# Fitting an antibody to the helices of a small nuclease subunit

The surface this antibody covers is mostly helical, with charged and polar side chains surrounding a few hydrophobic ones. It belongs to a bacterial exodeoxyribonuclease 7 small subunit.

Target sequence: MKFEDGLKKLENIVKTLDDGKIPLDEALNLFKEGLALTKELSKRLDEIEKKVEILIKKEDDVIEKKPFLQEE

Starting antibody Fv: VH: EVKLVESGGGLVQPGGSRKLSCAASGFTFSDYDMAWVRQAPGKGPEWVAFILGTGILTYYADTVTGRFTISRENAKNTLYLEMSSLRSEDTAMYYCARVRDSPSLSKEFDYWGQGTSVTVSS VL: DVVMTQTPLSLPVSLGDQASISCRSSQSLLLSDGDTSLHWYLQKPGQSPKLLIYKASNRFSGVPDRFSGSGSGTDFTLKISRVEAEDLGVYFCSQGFLYPATFGGGTKLEIK

In silico complex, binder last:
Amino acid sequence: MKFEDGLKKLENIVKTLDDGKIPLDEALNLFKEGLALTKELSKRLDEIEKKVEILIKKEDDVIEKKPFLQEE
Amino acid sequence: EVKLVESGGGLVQPGGSRKLSCAASGFTFSDYDMAWVRQAPGKGPEWVAFILGTGILTYYADTVTGRFTISRENAKNTLYLEMSSLRSEDTAMYYCARVRDSPSLSKEFDYWGQGTSVTVSS
Amino acid sequence: DVVMTQTPLSLPVSLGDQASISCRSSQSLLLSDGDTSLHWYLQKPGQSPKLLIYKASNRFSGVPDRFSGSGSGTDFTLKISRVEAEDLGVYFCSQGFLYPATFGGGTKLEIK
Repeated sequence: MKFEDGLKKLENIVKTLDDGKIPLDEALNLFKEGLALTKELSKRLDEIEKKVEILIKKEDDVIEKKPFLQEE
Repeated sequence: EVKLVESGGGLVQPGGSRKLSCAASGFTFSDYDMAWVRQAPGKGPEWVAFILGTGILTYYADTVTGRFTISRENAKNTLYLEMSSLRSEDTAMYYCARVRDSPSLSKEFDYWGQGTSVTVSS
Repeated sequence: DVVMTQTPLSLPVSLGDQASISCRSSQSLLLSDGDTSLHWYLQKPGQSPKLLIYKASNRFSGVPDRFSGSGSGTDFTLKISRVEAEDLGVYFCSQGFLYPATFGGGTKLEIK
């Protein structure tokens, strides 16, 4: 499932729970699915954040080296 | 091509145990929620159990709770159903089914295996 | 449990006829996201069920456009505009939102 589709699914879960029109046992099941989905989406965000941090560090390293080379 | 192949059925005495397997291919198995659905002769299908793609959450029909266990090995592309304390009413064709990937809360089974027959003789 | 009631139980047709199958649910299948949790499956003789229509009106991949689904709330209809021999079998409606997921008892489409 794409990240954006996962967010949409979580939104649909929240809407359904807020509606308050499903039986309590079904609401508990849906809440459990929402928690599982939240955990998975948070894990994927952490992986993306770490990937972006690596790319930023690469750009910083390149910038520092270029000024030294140009002063030579 | 999506393919689901069940195995492990057969004749079992009441109170006995059985473990069904479903081999999946043609798709990224861990991306999909999976289910077991059974069908008694001459009747409509009956949902039995459901498991998330990650395997961390499972659900069971009341008729099998406490007796059946759904599980998956994503590294082997395999879904399982462990059945214990089998009863005559568990006699059915057992299908492995894939839940269609969708942001909707509605679950529909887009691909089914050919089924494996479990007969619980009295 | 949501009860799914199909009519008729048996539907004899001639090839080329239009066929219409009804499904009624014991509660509304409309979800808060606007989707409807009503699905249609075809089980041909000796085969497993196959998905035809999902969410009331969407044809699954590879399903011919002579199949169409309609309805809302609790009343749903599957139509086949021109029945062909490969359409014969048992049709099941299903809901997939409330646990347990449930299926209708089936409608057998057969040749007169």

All structures here are predictions, and each change in binding is judged by a computed score rather than by experiment. Numbering runs sequentially along each chain, not by an antibody scheme.

At the outset, heavy-chain CDR-H3 lies along the target from M1 to T16, CDR-H2 covers N29 to A36, and the light-chain loops span N12 to E26. Each round modifies the parent sequence, meaning the best design so far.

## CDR-H2 beside target N29 and E33

What does F to E at heavy-chain position 50 do? Computed binding stays about level, and the parent sequence stands. The phenylalanine only grazes target E33, and the glutamate finds no lasting partner. Hydrogen bonds to target N12 and the N29 backbone disappear elsewhere, at little apparent cost.

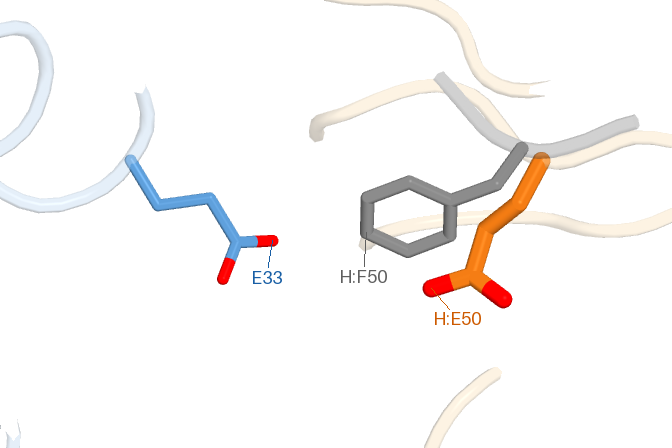
F to E at heavy-chain position 50 near target E33, with the old side chain gray, the new one orange and the target blue. The close-ups each come from a single predicted structure, whose polar contacts are dashed; the description keeps to bonds found in a majority of the models.

How about Y to F at heavy-chain position 59? The score is essentially unchanged, so tyrosine stays. Removing the hydroxyl removes a hydrogen bond to the target's N29 backbone, but the ring still rests against N29 and E33. The ring may matter more than that bond.

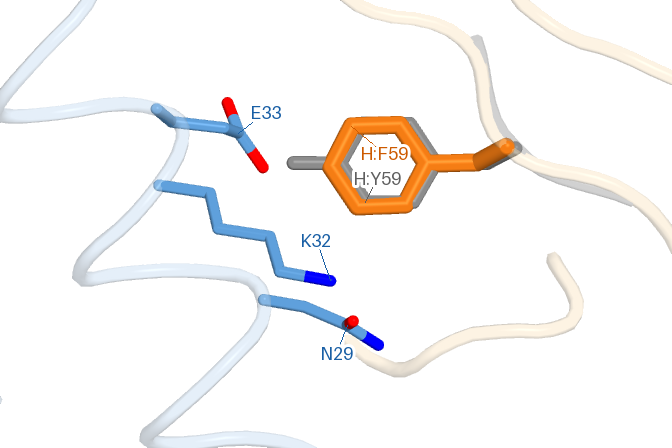
Y to F at heavy-chain position 59, with target N29, K32 and E33.

## CDR-H3 and the surrounding loops

What happens with S to T at heavy-chain position 102, D to N at light-chain position 33 and F to N at light-chain position 97? Predicted binding is far weaker, and the set is dropped. Heavy-chain T102 brushes target M1 and K9 just as serine does. Light-chain N33 loses the hydrogen bond to target N12, while N97 gives up the ring's packing against target T16 and I22. The light-chain losses are plausible causes, though neither is isolated here.

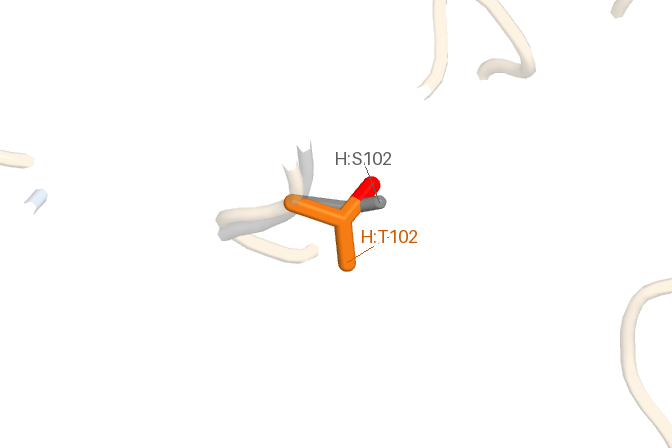
S to T at heavy-chain position 102, with no target residue near enough to draw.

How does L to F at heavy-chain position 105 fare? The modelled interface deteriorates, and leucine is retained. It nestles among target K9, N12, I13, T16 and L30. Phenylalanine keeps all but T16, while nearby heavy-chain P103 loses its contact with target K9 and its backbone hydrogen bond to N12. The bulkier ring probably shifts the loop.

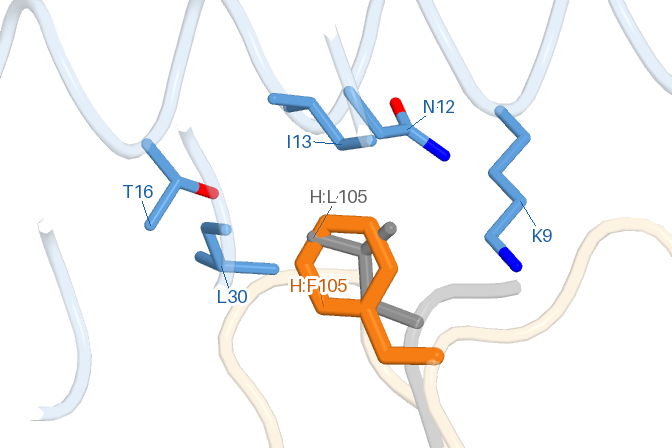
L to F at heavy-chain position 105, among target K9, N12, I13, T16 and L30.

And P to S at heavy-chain position 103? Computed binding goes down, so proline remains. Serine still meets target D5 and K8, but the K9 packing and the backbone hydrogen bond to N12 are gone. Heavy-chain L105 also slips off target T16 and L30. New contacts form elsewhere, yet proline's rigidity seems more valuable, perhaps because it holds the loop in shape.

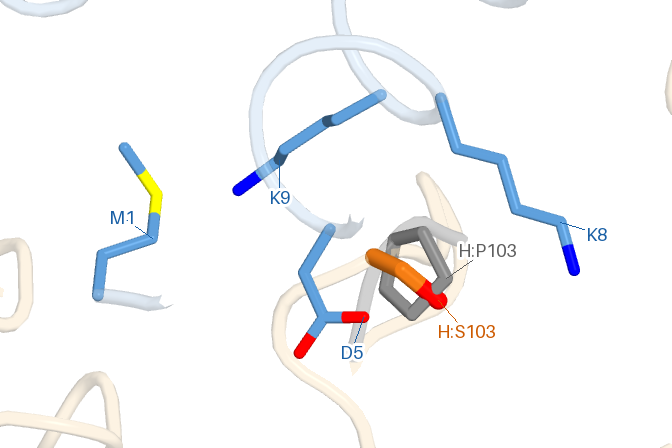
P to S at heavy-chain position 103, with target M1, D5, K8 and K9.

## Around target E33

What comes of combining D to F at heavy-chain position 33, L to V at heavy-chain position 57 and P to R at light-chain position 100? The variant is far inferior by the score and is discarded. In the parent sequence, heavy-chain D33 skims target K9, heavy-chain L57 leans on target K32 and E33, and light-chain P100 has no consistent contact. The variant cannot be placed reliably on the target, so contacts cannot explain the drop.

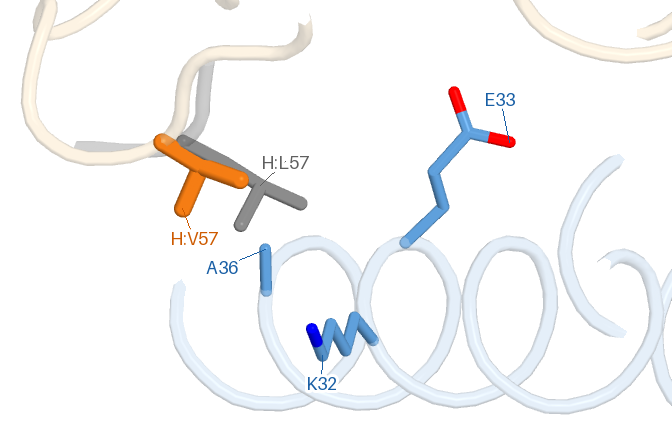
L to V at heavy-chain position 57, overlaid on the parent's pose beside target K32, E33 and A36.

What does F to R at heavy-chain position 50 do? Computed binding goes up, and R50 enters the parent sequence. Where the ring hardly reaches target E33, arginine forms a salt bridge. Heavy-chain Y59 also switches its hydrogen bond from the target's N29 backbone to E33. Charge pairing is the likely benefit, since glutamate at position 50 brings no gain.

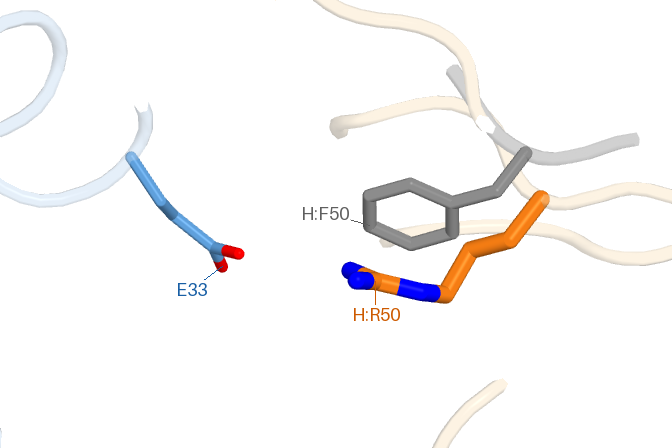
F to R at heavy-chain position 50, beside target E33.

## CDR-L3 along target T16, I22 and E26

What follows from F to L at light-chain position 97? Predicted binding is weaker, so phenylalanine stays. Its ring covers target T16 and I22, whereas leucine holds on to neither, and light-chain S32 loses its hydrogen bond to target D19. Hydrophobicity alone appears insufficient without the ring's reach.

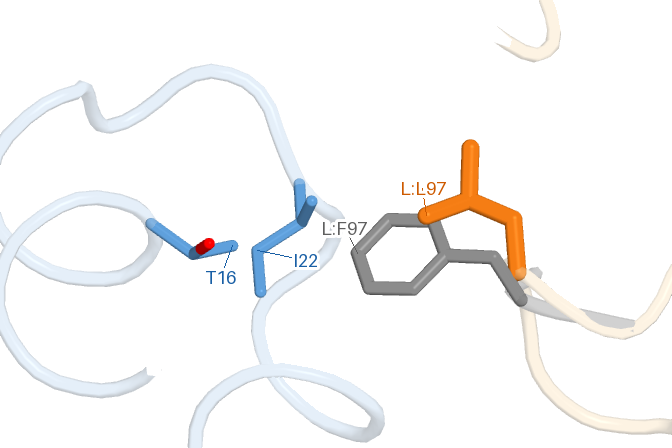
F to L at light-chain position 97, with target T16 and I22.

How about Y to T at light-chain position 99? The modelled interface improves, and T99 is carried forward. The backbone hydrogen bond to target E26 persists, and a side-chain hydrogen bond replaces the ring's packing. Light-chain L98 now settles against E26 too. A short hydroxyl-bearing side chain seems well placed for this carboxylate.

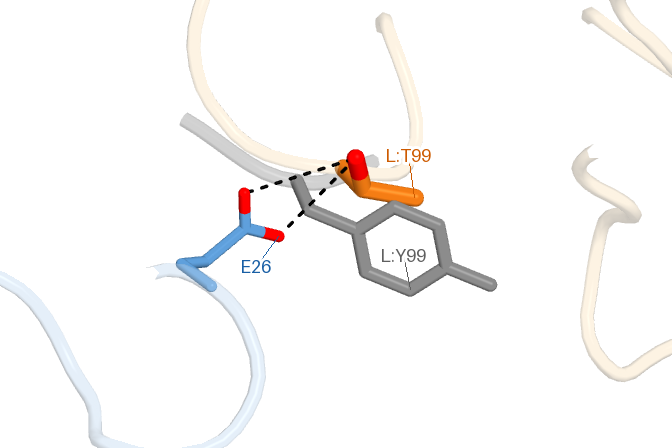
Y to T at light-chain position 99, beside target E26.

## The CDR-H2 and light-chain flanks

Where does Y to D at heavy-chain position 59 lead? Computed binding goes down, and the substitution is set aside. Tyrosine lies across target N29 and E33, but aspartate only just reaches N29 and puts a negative charge near E33. Since phenylalanine is tolerated, the ring is probably what counts.

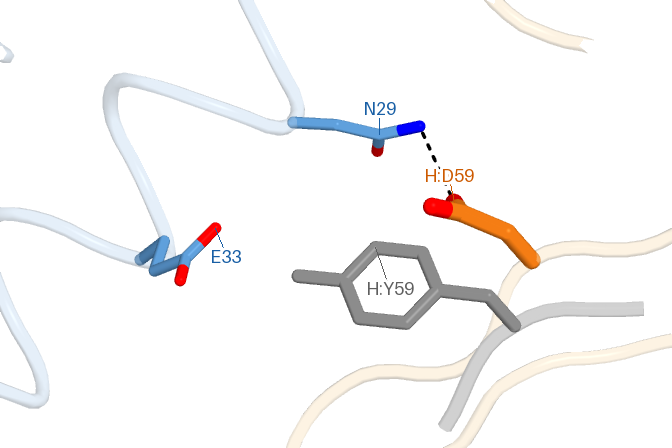
Y to D at heavy-chain position 59, with target N29 and E33.

What if one round joins Y to M at heavy-chain position 59, D to S at light-chain position 33 and F to R at light-chain position 97? The result is inferior by the score, and none is kept. Heavy-chain M59 retains target N29 but loses E33. Light-chain S33 forfeits the hydrogen bond to target N12, and R97 trades packing on target I22 for a hydrogen bond to the K21 backbone. Any of these could contribute.

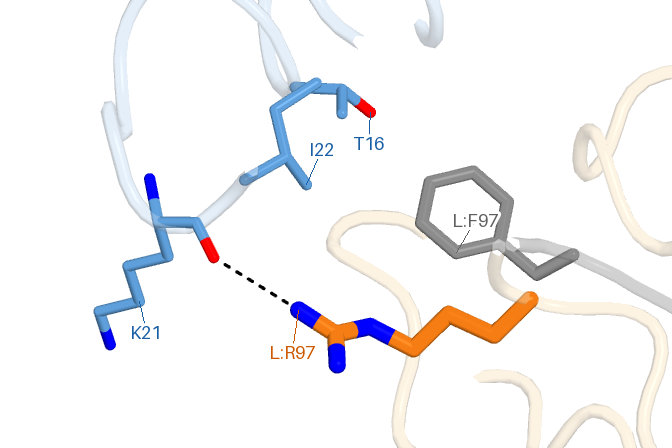
F to R at light-chain position 97, with target T16, K21 and I22.

What is the effect of L to I at heavy-chain position 57? Predicted binding is much the same, and leucine stays. Both isomers rest on target K32 and E33, so the position of the branch seems unimportant.

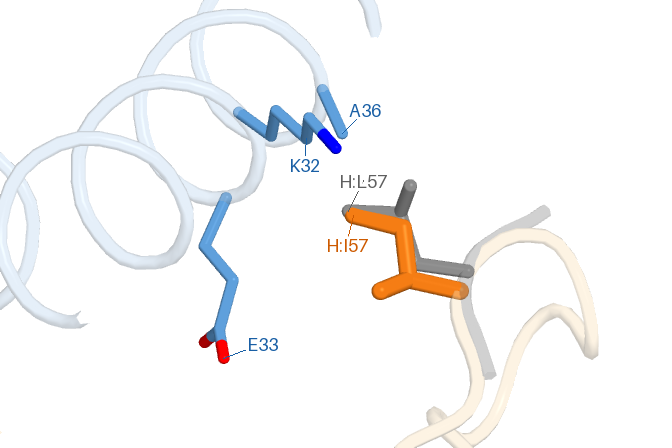
L to I at heavy-chain position 57, with target K32, E33 and A36.

## CDR-H3 and CDR-L1

How does K to R at heavy-chain position 107 fare? Computed binding holds about steady, leaving the parent sequence unchanged. The lysine pairs with target E33 in the starting design but has no stable contact by this round. Arginine makes only glancing contact with E33, apparently too little to matter.

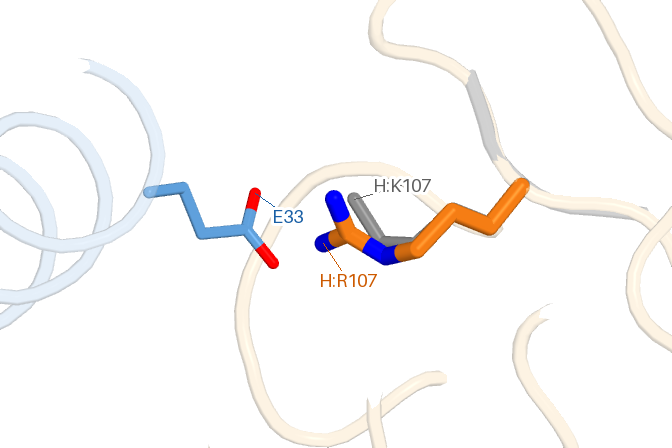
K to R at heavy-chain position 107, near target E33.

What about K to R at heavy-chain position 107 together with S to A at heavy-chain position 102 and D to Y at light-chain position 33? This variant is superior by the score and becomes the parent sequence. Heavy-chain A102 packs against target M1 and K9, which serine merely brushes, and heavy-chain R107 now forms a salt bridge with target E33. Light-chain Y33 keeps the packing on target N12 but loses the hydrogen bond. Arginine alone is neutral, so the gain presumably comes from the other substitutions or from the combination.

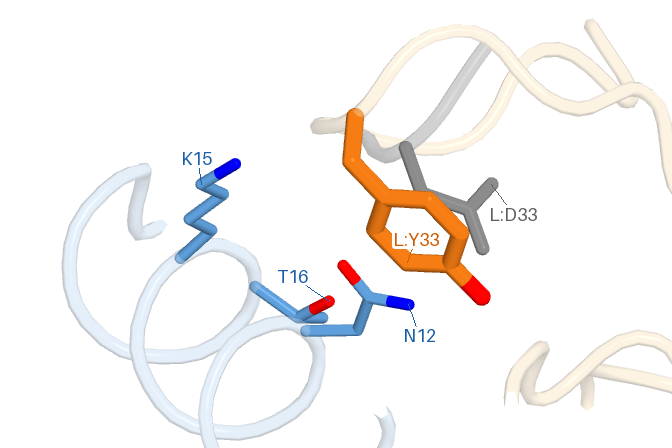
D to Y at light-chain position 33, with target N12, K15 and T16.

And A to Y at heavy-chain position 102? The modelled interface is about as good as before, so alanine remains. Tyrosine contacts the same target residues, M1 and K9, while heavy-chain P103 loses its packing on target D5. The extra bulk appears to add nothing.

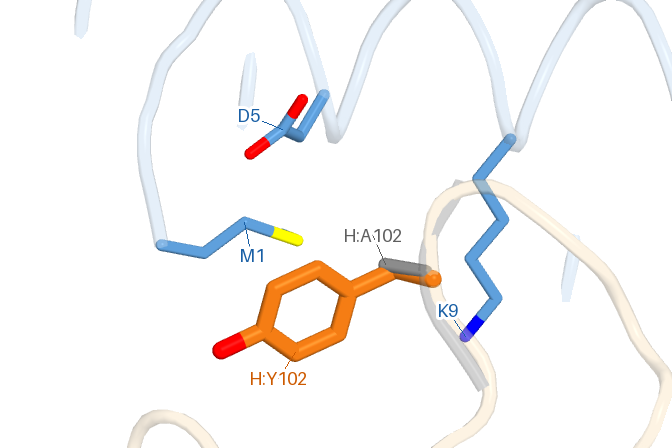
A to Y at heavy-chain position 102, with target M1, D5 and K9.

## The whole interface

The best design carries heavy-chain R50, A102 and R107 with light-chain Y33 and T99. Its predicted binding is far stronger than the starting design's, and its interface is modelled with confidence.

Final sequence: VH: EVKLVESGGGLVQPGGSRKLSCAASGFTFSDYDMAWVRQAPGKGPEWVARILGTGILTYYADTVTGRFTISRENAKNTLYLEMSSLRSEDTAMYYCARVRDAPSLSREFDYWGQGTSVTVSS VL: DVVMTQTPLSLPVSLGDQASISCRSSQSLLLSYGDTSLHWYLQKPGQSPKLLIYKASNRFSGVPDRFSGSGSGTDFTLKISRVEAEDLGVYFCSQGFLTPATFGGGTKLEIK

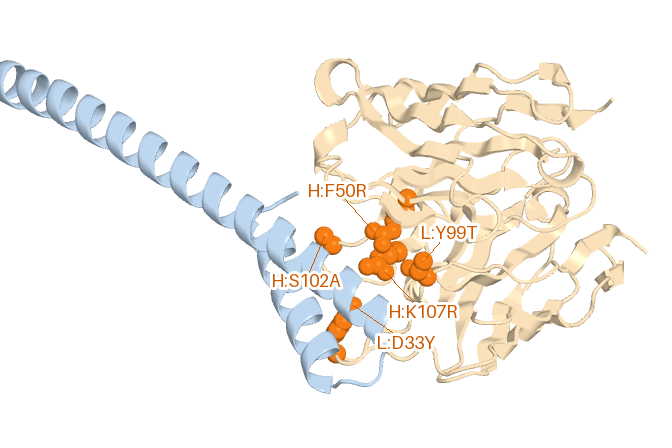
The final complex, with the target pale blue, the binder pale orange and side chains that differ from the start as orange spheres.

The predictions favor positive charge facing target E33, supplied by heavy-chain R50 and, in the final combination, R107. Heavy-chain D33 and D101 remain close to that like-charged glutamate, although D101 also pairs with target K9. Nearby, heavy-chain position 59 does best with an aromatic ring, and position 57 accepts leucine or isoleucine.

Along the target helix bearing K9 and N12, the preferred anchors are heavy-chain P103 and L105, with either alanine or tyrosine at position 102. On the light-chain side, the predictions favor F97 over target T16 and I22, and T99 against target E26. Light-chain Y33 fits against target N12, though its support comes only from a combined round.

The substitutions to avoid, on this computed evidence, are those that disturb close packing: serine for the proline at heavy-chain 103, a bulky ring at heavy-chain 105, and loss of the aromatic ring at heavy-chain 59 or light-chain 97.